# Substitutions in a minibinder against alkylmercury lyase

The target is an alkylmercury lyase from the Terrabacteria group, and the sequence used may be a single domain of it. Its binding site consists of an exposed β-strand, the surrounding loops and a small patch of helix.

Target sequence: MAEQRGPRVELLWFQDCPNHQAARAMLGDLLSELAPGTTVEDVDASDPAVAEQNRFPGSPTIRIDGRDVDPSFRDPGDYTPRCRLYYTAEGLRGVPERAWVVSALRASLERRGHAVR

Starting 66-residue minibinder: SKEYKDVKIKLDEKEKNAIIEVEKDGKIVQFYANSGEFLDYLKNKDYDFDKLIDDVIEIAEEYFSQ

Backbone model:
């Protein structure tokens, strides 16, 4: 298998849930700071077949190295395209907590032997 | 399932997620709640249901305004 040099970053989204735009902006900011040159794999899970194939747990979903950034995530077993609520330290939100993404990116970089900013 | 104002909360038998549905002015939005901490919070019948509903409605209104 080819060596992965940077984090694998996925943004999975559903067209009827507009919060992925905020999640994309947050990812762009964090990647430019912590892992410059890392691209986001954009997955449009609006098609139920794509949602099933990707085990889509609701929009927006951020995965780092194939893992959901929510530390308490449980696979729902139902991948119908829907929005998603996150239970963050600051209350209910429609996007993942920034700190979860930072932690996941740093952990990915450490696994790969990269300097963490 | 539970129903309050414009919000329905559904928990499946496996309790791996909850579906929260908000309907207002003929528009419907559905949310998955699949955080372990959130699911544990929802299973504890002592949670502040009115605050949860108000918070969910506030989030859903952002979707309706788009």
């Amino acid at each position: 298998m080819a060596e992965q040099r940077g984090p694998r970053v996925e943004l999975l989204w559903f067209q009827d849930c507009p919060n992925h735009q905020a999640a994309r902006a947050m990812l762009g900011d964090l990647l430019s700071e912590l892992a410059p040159g890392t691209t986001v794999e954009d997955v449009d899970a609006s098609d139920p077949a794509v949602a099933e194939q990707n085990r889509f747990p609701g929009s927006p979903t951020i995965r780092i190295d194939g893992r959901d950034v929510d530390p308490s995530f449980r696979d729902p077993g139902d991948y119908t395209p829907r929005c998603r609520l996150y239970y963050t330290a600051e209350g209910l939100r429609g996007v993942p907590e920034r700190a979860w993404v930072v932690s996941a990116l740093r952990a990915s970089l450490e696994r790969r032997g990269h300097a963490v900013r | 399932s539970k129903e309050y104002k414009d919000v329905k909360i559904k928990l499946d038998e496996k309790e791996k997620n909850a579906i929260i549905e908000v309907e207002k002015d003929g528009k419907i939005v559905q949310f998955y709640a699949n955080s372990g901490e959130f699911l544990d919070y929802l299973k504890n019948k002592d949670y502040d249901f009115d605050k949860l509903i108000d918070d969910v409605i506030e989030i859903a209104e952002e979707y309706f305004s788009q």

All structures and binding outcomes described here are computed rather than measured. In the starting design, the binder's fourth strand pairs with the target strand at C83 and L85, and both binder helices add contacts.

## 1. I59->V

With I59->V, affinity for the target is predicted to stay about the same. In the binder's second helix, I59 rests against target L85, L92 and R93. The smaller valine keeps L85 and R93 but trades L92 for G94. Binder K51 and D55 gain hydrogen bonds to the target backbone, which may offset contacts lost by binder V29 and Q30. The starting design is retained.

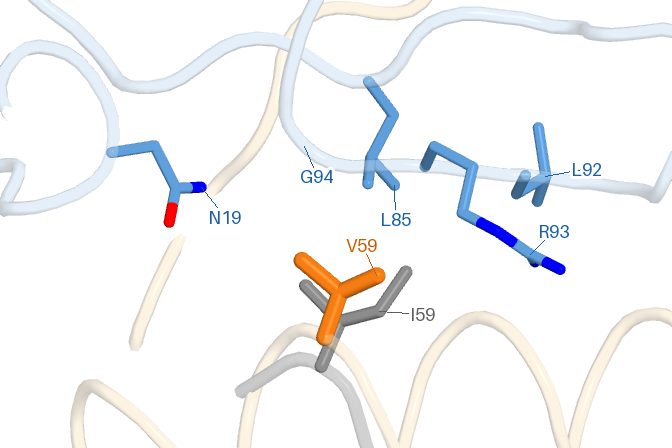
I59->V near target L85, L92, R93 and G94, with the old side chain in gray, the new one in orange and target residues in blue. Each close-up shows one of several predicted models, with close polar atoms joined by dashes; the text follows the consensus of the predictions, so the two can differ.

## 2. F31->Q

Relative to the best design so far, F31->Q is predicted to disfavor complex formation. F31, on the binder's pairing strand, lies against target C83 and L85, whereas glutamine only grazes them. A polar amide is probably poor cover for this nonpolar surface. Binder Y32 and S35 also lose hydrogen bonds, and the substitution is dropped.

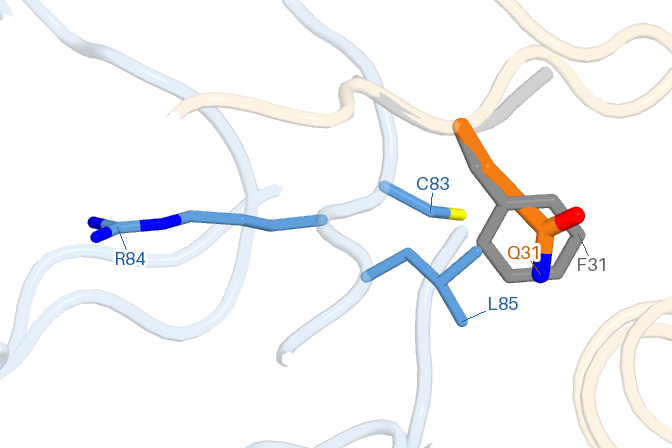
F31->Q beside target C83, R84 and L85.

## 3. E61->I

After E61->I, the binder is expected to hold the target about as tightly as the best design so far does. Neither residue makes a stable target contact from this position in the second helix, which may be why exchanging a charge for a nonpolar group matters little. E61 is kept.

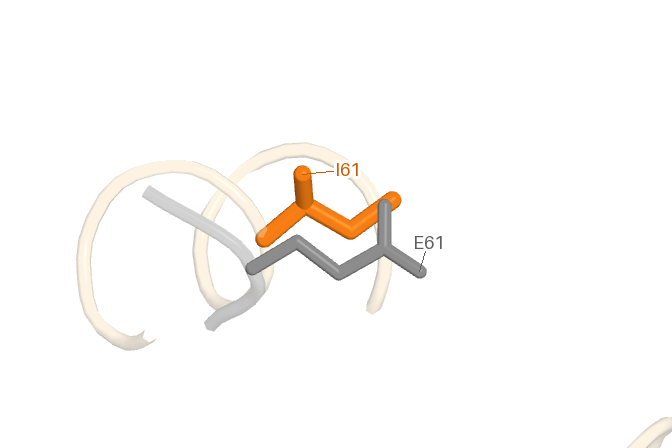
E61->I, with no target residue near enough to draw.

## 4. D55->M and I59->W

For this binder, combining D55->M with I59->W hinders predicted binding. Within the second helix, methionine touches target L92 as aspartate does, while tryptophan keeps target L85 and R93 and exchanges L92 for G94. Binder V29 and Q30 lose contacts with the target strand region, but they also do so in the neutral mutant 1. Tryptophan's bulk or the missing charge could be responsible, and the two cannot be separated here. Neither substitution is kept.

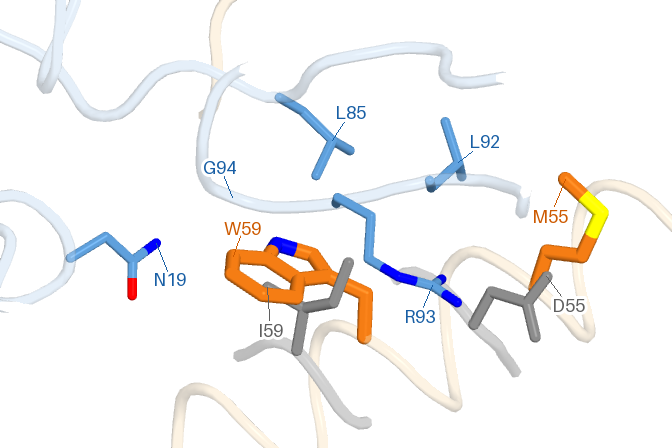
D55->M and I59->W near target L85, L92, R93 and G94.

## 5. Y41->L

Against the target, the Y41->L form is predicted to perform better than the best design so far. Tyrosine at this position in the binder's first helix hardly meets target Y87, while leucine settles against it. The compact, branched side chain appears to fit the target's ring more closely. Y41->L is carried forward.

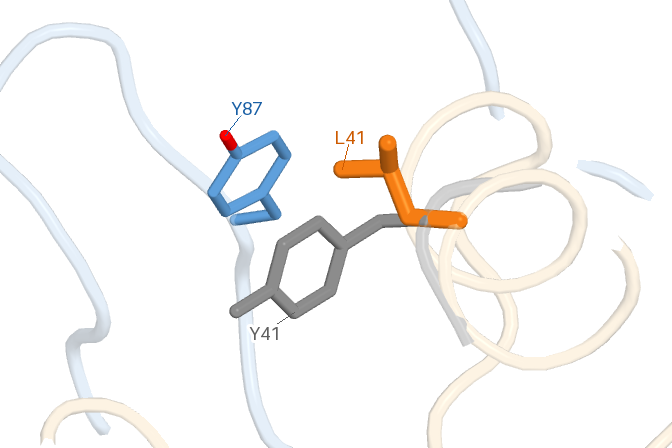
Y41->L beside target Y87.

## 6. D40->A

Our model estimates that D40->A leaves binding essentially unchanged. Alanine removes the salt bridge between the binder's first helix and target R74, and binder N34 and G36 lose contacts as well. These losses do not account for a neutral result, although salt bridges often contribute little when water competes for the charges. D40 remains.

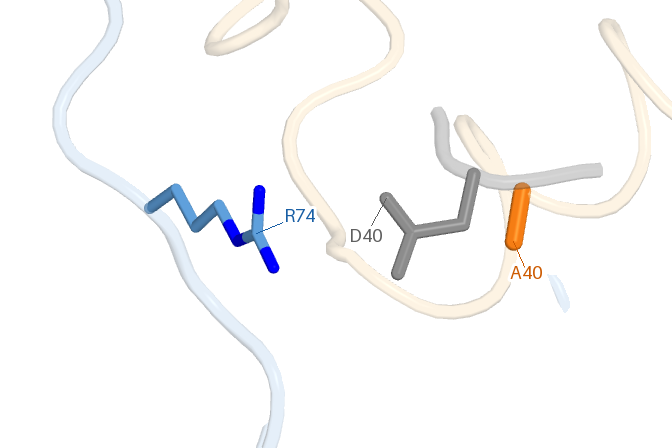
D40->A beside target R74.

## 7. Y47->K

With Y47->K, affinity for the target is expected to increase. Neither residue makes lasting contact with the target from this loop between the binder's helices. Elsewhere, binder V56 comes to rest on target L92, while binder N34 loses packing with target R84 and binder G36 a hydrogen bond to target S72. The benefit is presumably indirect and is not clear from the contacts. Y47->K is carried forward with Y41->L.

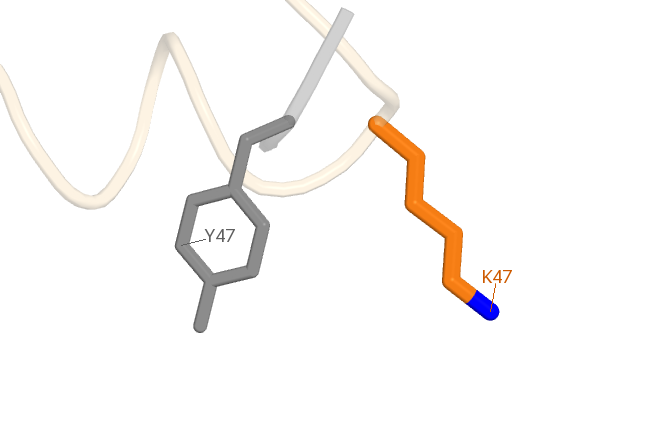
Y47->K, with the old binder overlaid on the new pose and no target residue close enough to show.

## 8. G36->K

Relative to the best design so far, G36->K seems to leave modelled complex formation unaffected. At the start of the binder's first helix, glycine and lysine alike only brush target S72 and R74, so the long side chain appears to add little. Binder N34 loses hydrogen bonds to the backbone of target P57 and R74 without evident cost. Glycine is retained.

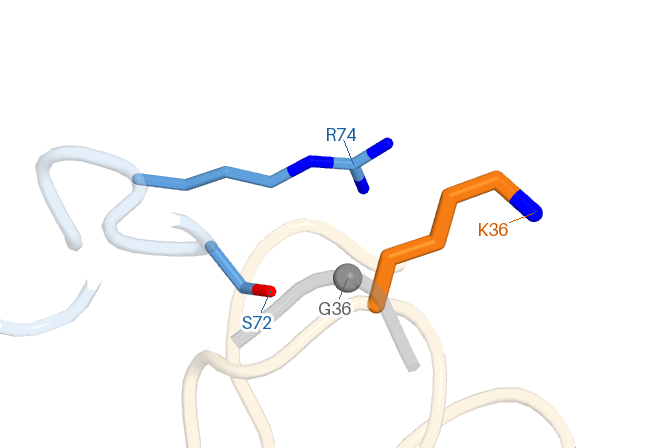
G36->K near target S72 and R74.

## 9. E62->K

After E62->K, the binder is predicted to hold the target more loosely than the best design so far does. This second-helix position has no persistent target contact with either charge. Binder N17 gains a hydrogen bond to the backbone of target P76, and binder N34 loses one to that of target P57. This exchange does not readily explain the decline, which might reflect longer-range electrostatics. The mutant is set aside.

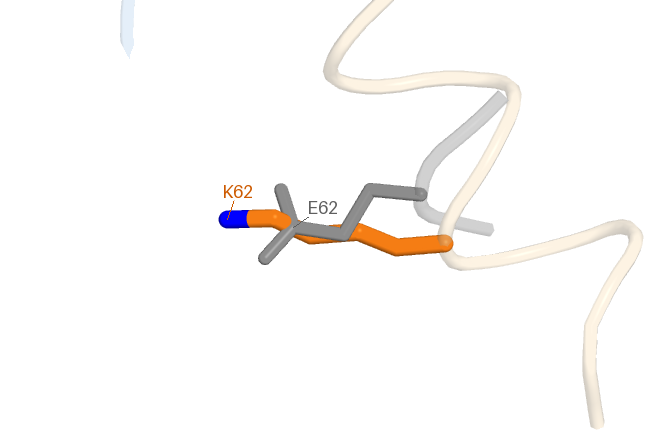
E62->K, with no target residue within drawing range.

## 10. F31->Q

For the binder now carrying L41 and K47, F31->Q hinders predicted binding. Glutamine maintains the strand's contact with target L85 but not with C83, which binder V29 also leaves. Together with mutant 2, this suggests that the patch prefers the broad nonpolar face of phenylalanine. F31 stays.

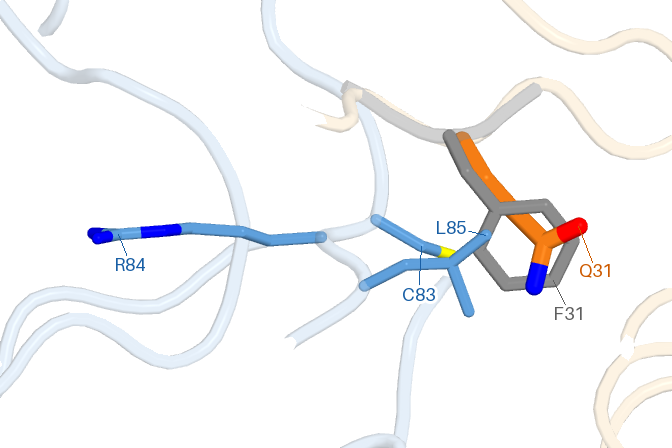
F31->Q with target C83, R84 and L85.

## 11. I19->S

The I19->S form is computed to perform worse against the target than the best design so far. I19, on the binder's third strand, leans on target R82, which serine scarcely reaches. Binder N17 also loses packing with target P76, and binder Y32 with target P57 and G58. Isoleucine may both cover the arginine's aliphatic stem and support its own neighbors, and it is retained.

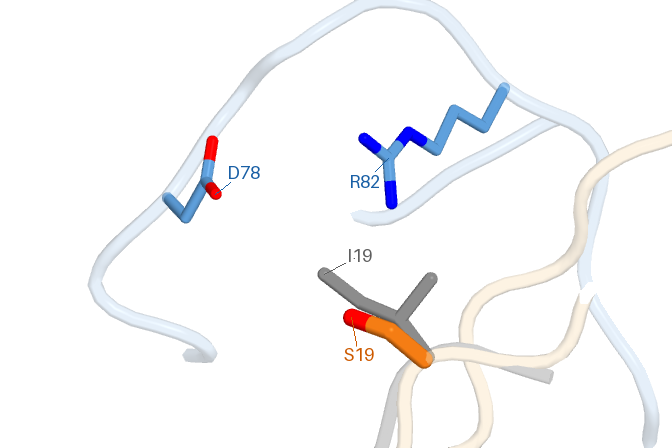
I19->S near target D78 and R82.

## 12. I59->V

Our model estimates that I59->V, made alongside L41 and K47, diminishes binding. Valine still reaches target L85 and L92 from the second helix but loses R93, and binder Y63 loses packing with target N19. The compensating hydrogen bonds of mutant 1 are not gained here, so the cost of a shorter side chain seems to depend on context. I59 is kept.

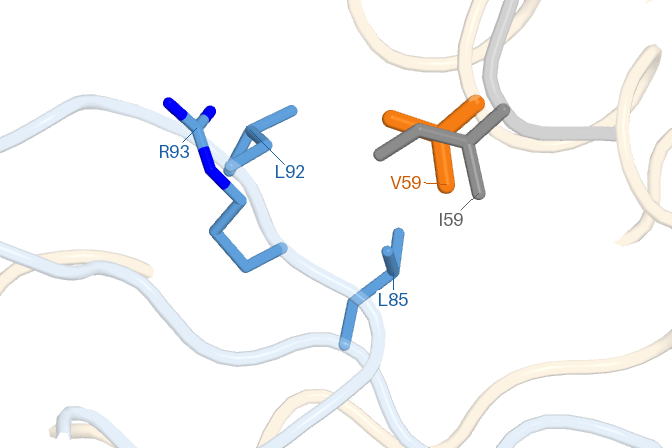
I59->V near target L85, L92 and R93.

## 13. L41->F and I59->V

With L41->F and I59->V together, predicted affinity falls sharply. In the first helix, phenylalanine only skims target Y87, giving up leucine's close fit. In the second, valine retains target L85 but loses L92 and R93. The drop exceeds that for I59->V alone, suggesting that an aromatic ring at binder position 41 adds a penalty, consistent with mutant 5. Both substitutions are discarded.

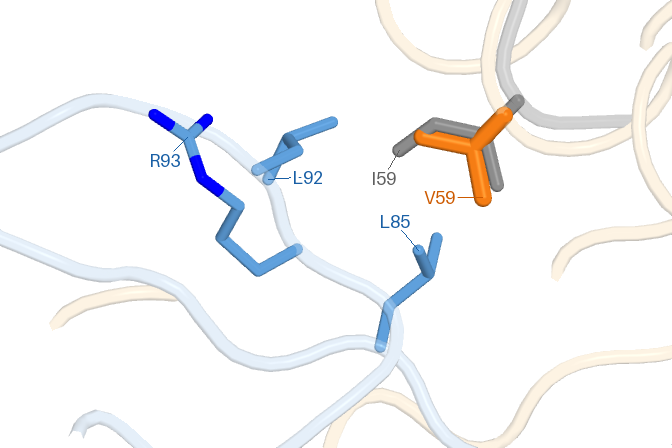
I59->V in the double mutant, with target L85, L92 and R93.

## 14. A33->S and E62->K

Relative to the best design so far, A33->S with E62->K is predicted to disfavor complex formation. On the pairing strand, serine makes only the marginal contact with target L85 that alanine does, and binder position 62 stays clear of the target. Binder N17 and Y32 lose contacts with target loops, although Y32 gains target R84. E62->K is unfavorable alone and could account for the result. The pair is not kept.

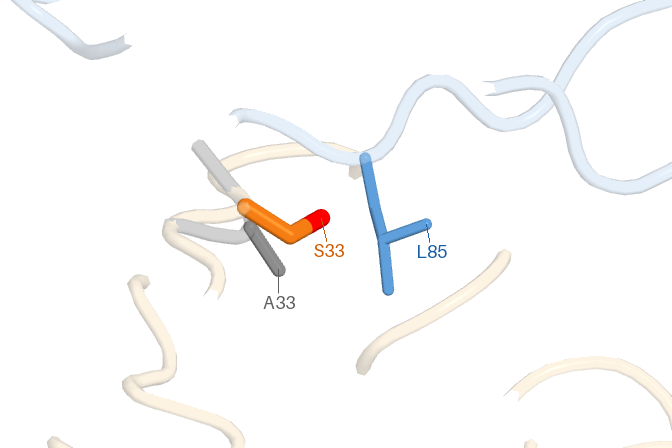
A33->S beside target L85.

## 15. A33->S and K47->Y

After A33->S and K47->Y, the binder is expected to hold the target more tightly than the best design so far does. Serine now sits against target L85 and hydrogen-bonds to its backbone, while the restored loop tyrosine, like lysine, has no stable target contact. Binder K16, N17 and N34 gain contacts with the target loop at R74 and P76, as binder I19, V29 and Q30 lose some at target R82 and C83.

This mutant differs from mutant 5 only by A33->S and outranks a design that had already surpassed it. Serine therefore appears beneficial in the presence of Y47, plausibly because its small hydroxyl reinforces the strand pairing. Both substitutions are carried forward.

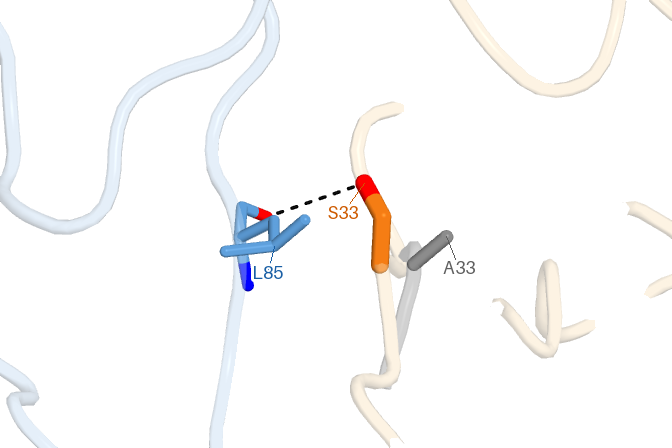
A33->S with target L85.

## 16. F38->Y

For this binder, F38->Y greatly hinders predicted binding. Tyrosine in the first helix still meets target Y87 and L92, but the binder shifts on the target. Binder K16 and N17 lose packing with target P76, and target R82 trades its packing with binder Y32 for I19 and Q30. The added hydroxyl probably cannot be accommodated in this largely nonpolar spot. F38 is retained.

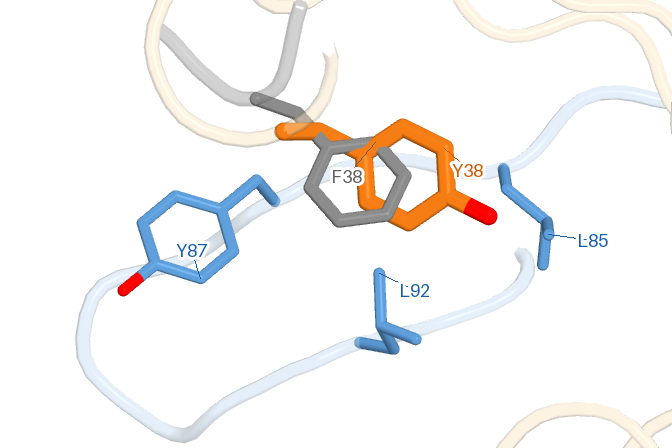
F38->Y among target L85, Y87 and L92.

## Overall design and target preferences

The best design is mutant 15, which differs from the start by A33->S and Y41->L. It is predicted to bind far better than the starting design, and its interface is modelled with confidence.

Final sequence: SKEYKDVKIKLDEKEKNAIIEVEKDGKIVQFYSNSGEFLDLLKNKDYDFDKLIDDVIEIAEEYFSQ

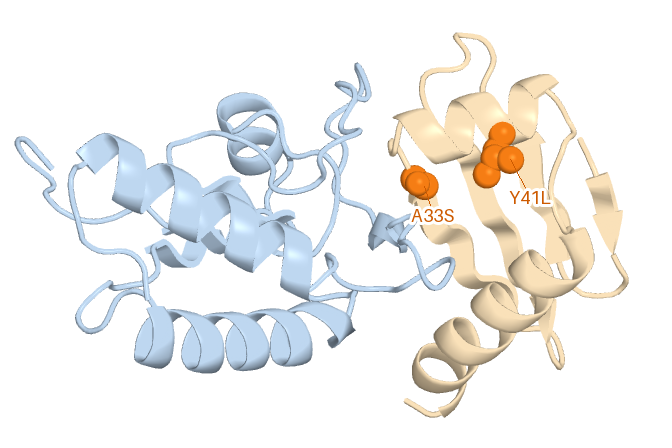
The whole final complex, with the target in pale blue, the binder in pale orange and side chains that differ from the start as orange spheres.

The predictions favor a binder strand that pairs with target C83 and L85 through the backbone of binder Y32, flanked by a nonpolar ring at position 31 and a small hydroxyl at 33. They also favor closely fitted hydrophobic side chains over target L85, Y87 and L92: phenylalanine at binder position 38, leucine at 41 and isoleucine at 59. Isoleucine is preferred to serine at binder position 19, even though its contact with target R82 is absent from the final model. Polar contacts with the target loops surround this core, but the salt bridge from binder D40 appears dispensable, and binder positions 36 and 61 tolerate the substitutions tried.

The predictions argue most strongly against tyrosine at binder position 38 and against phenylalanine at 41 combined with valine at 59. They also disfavor glutamine at 31, methionine at 55 combined with tryptophan at 59, and lysine at 62, which shows that a position can matter without touching the target.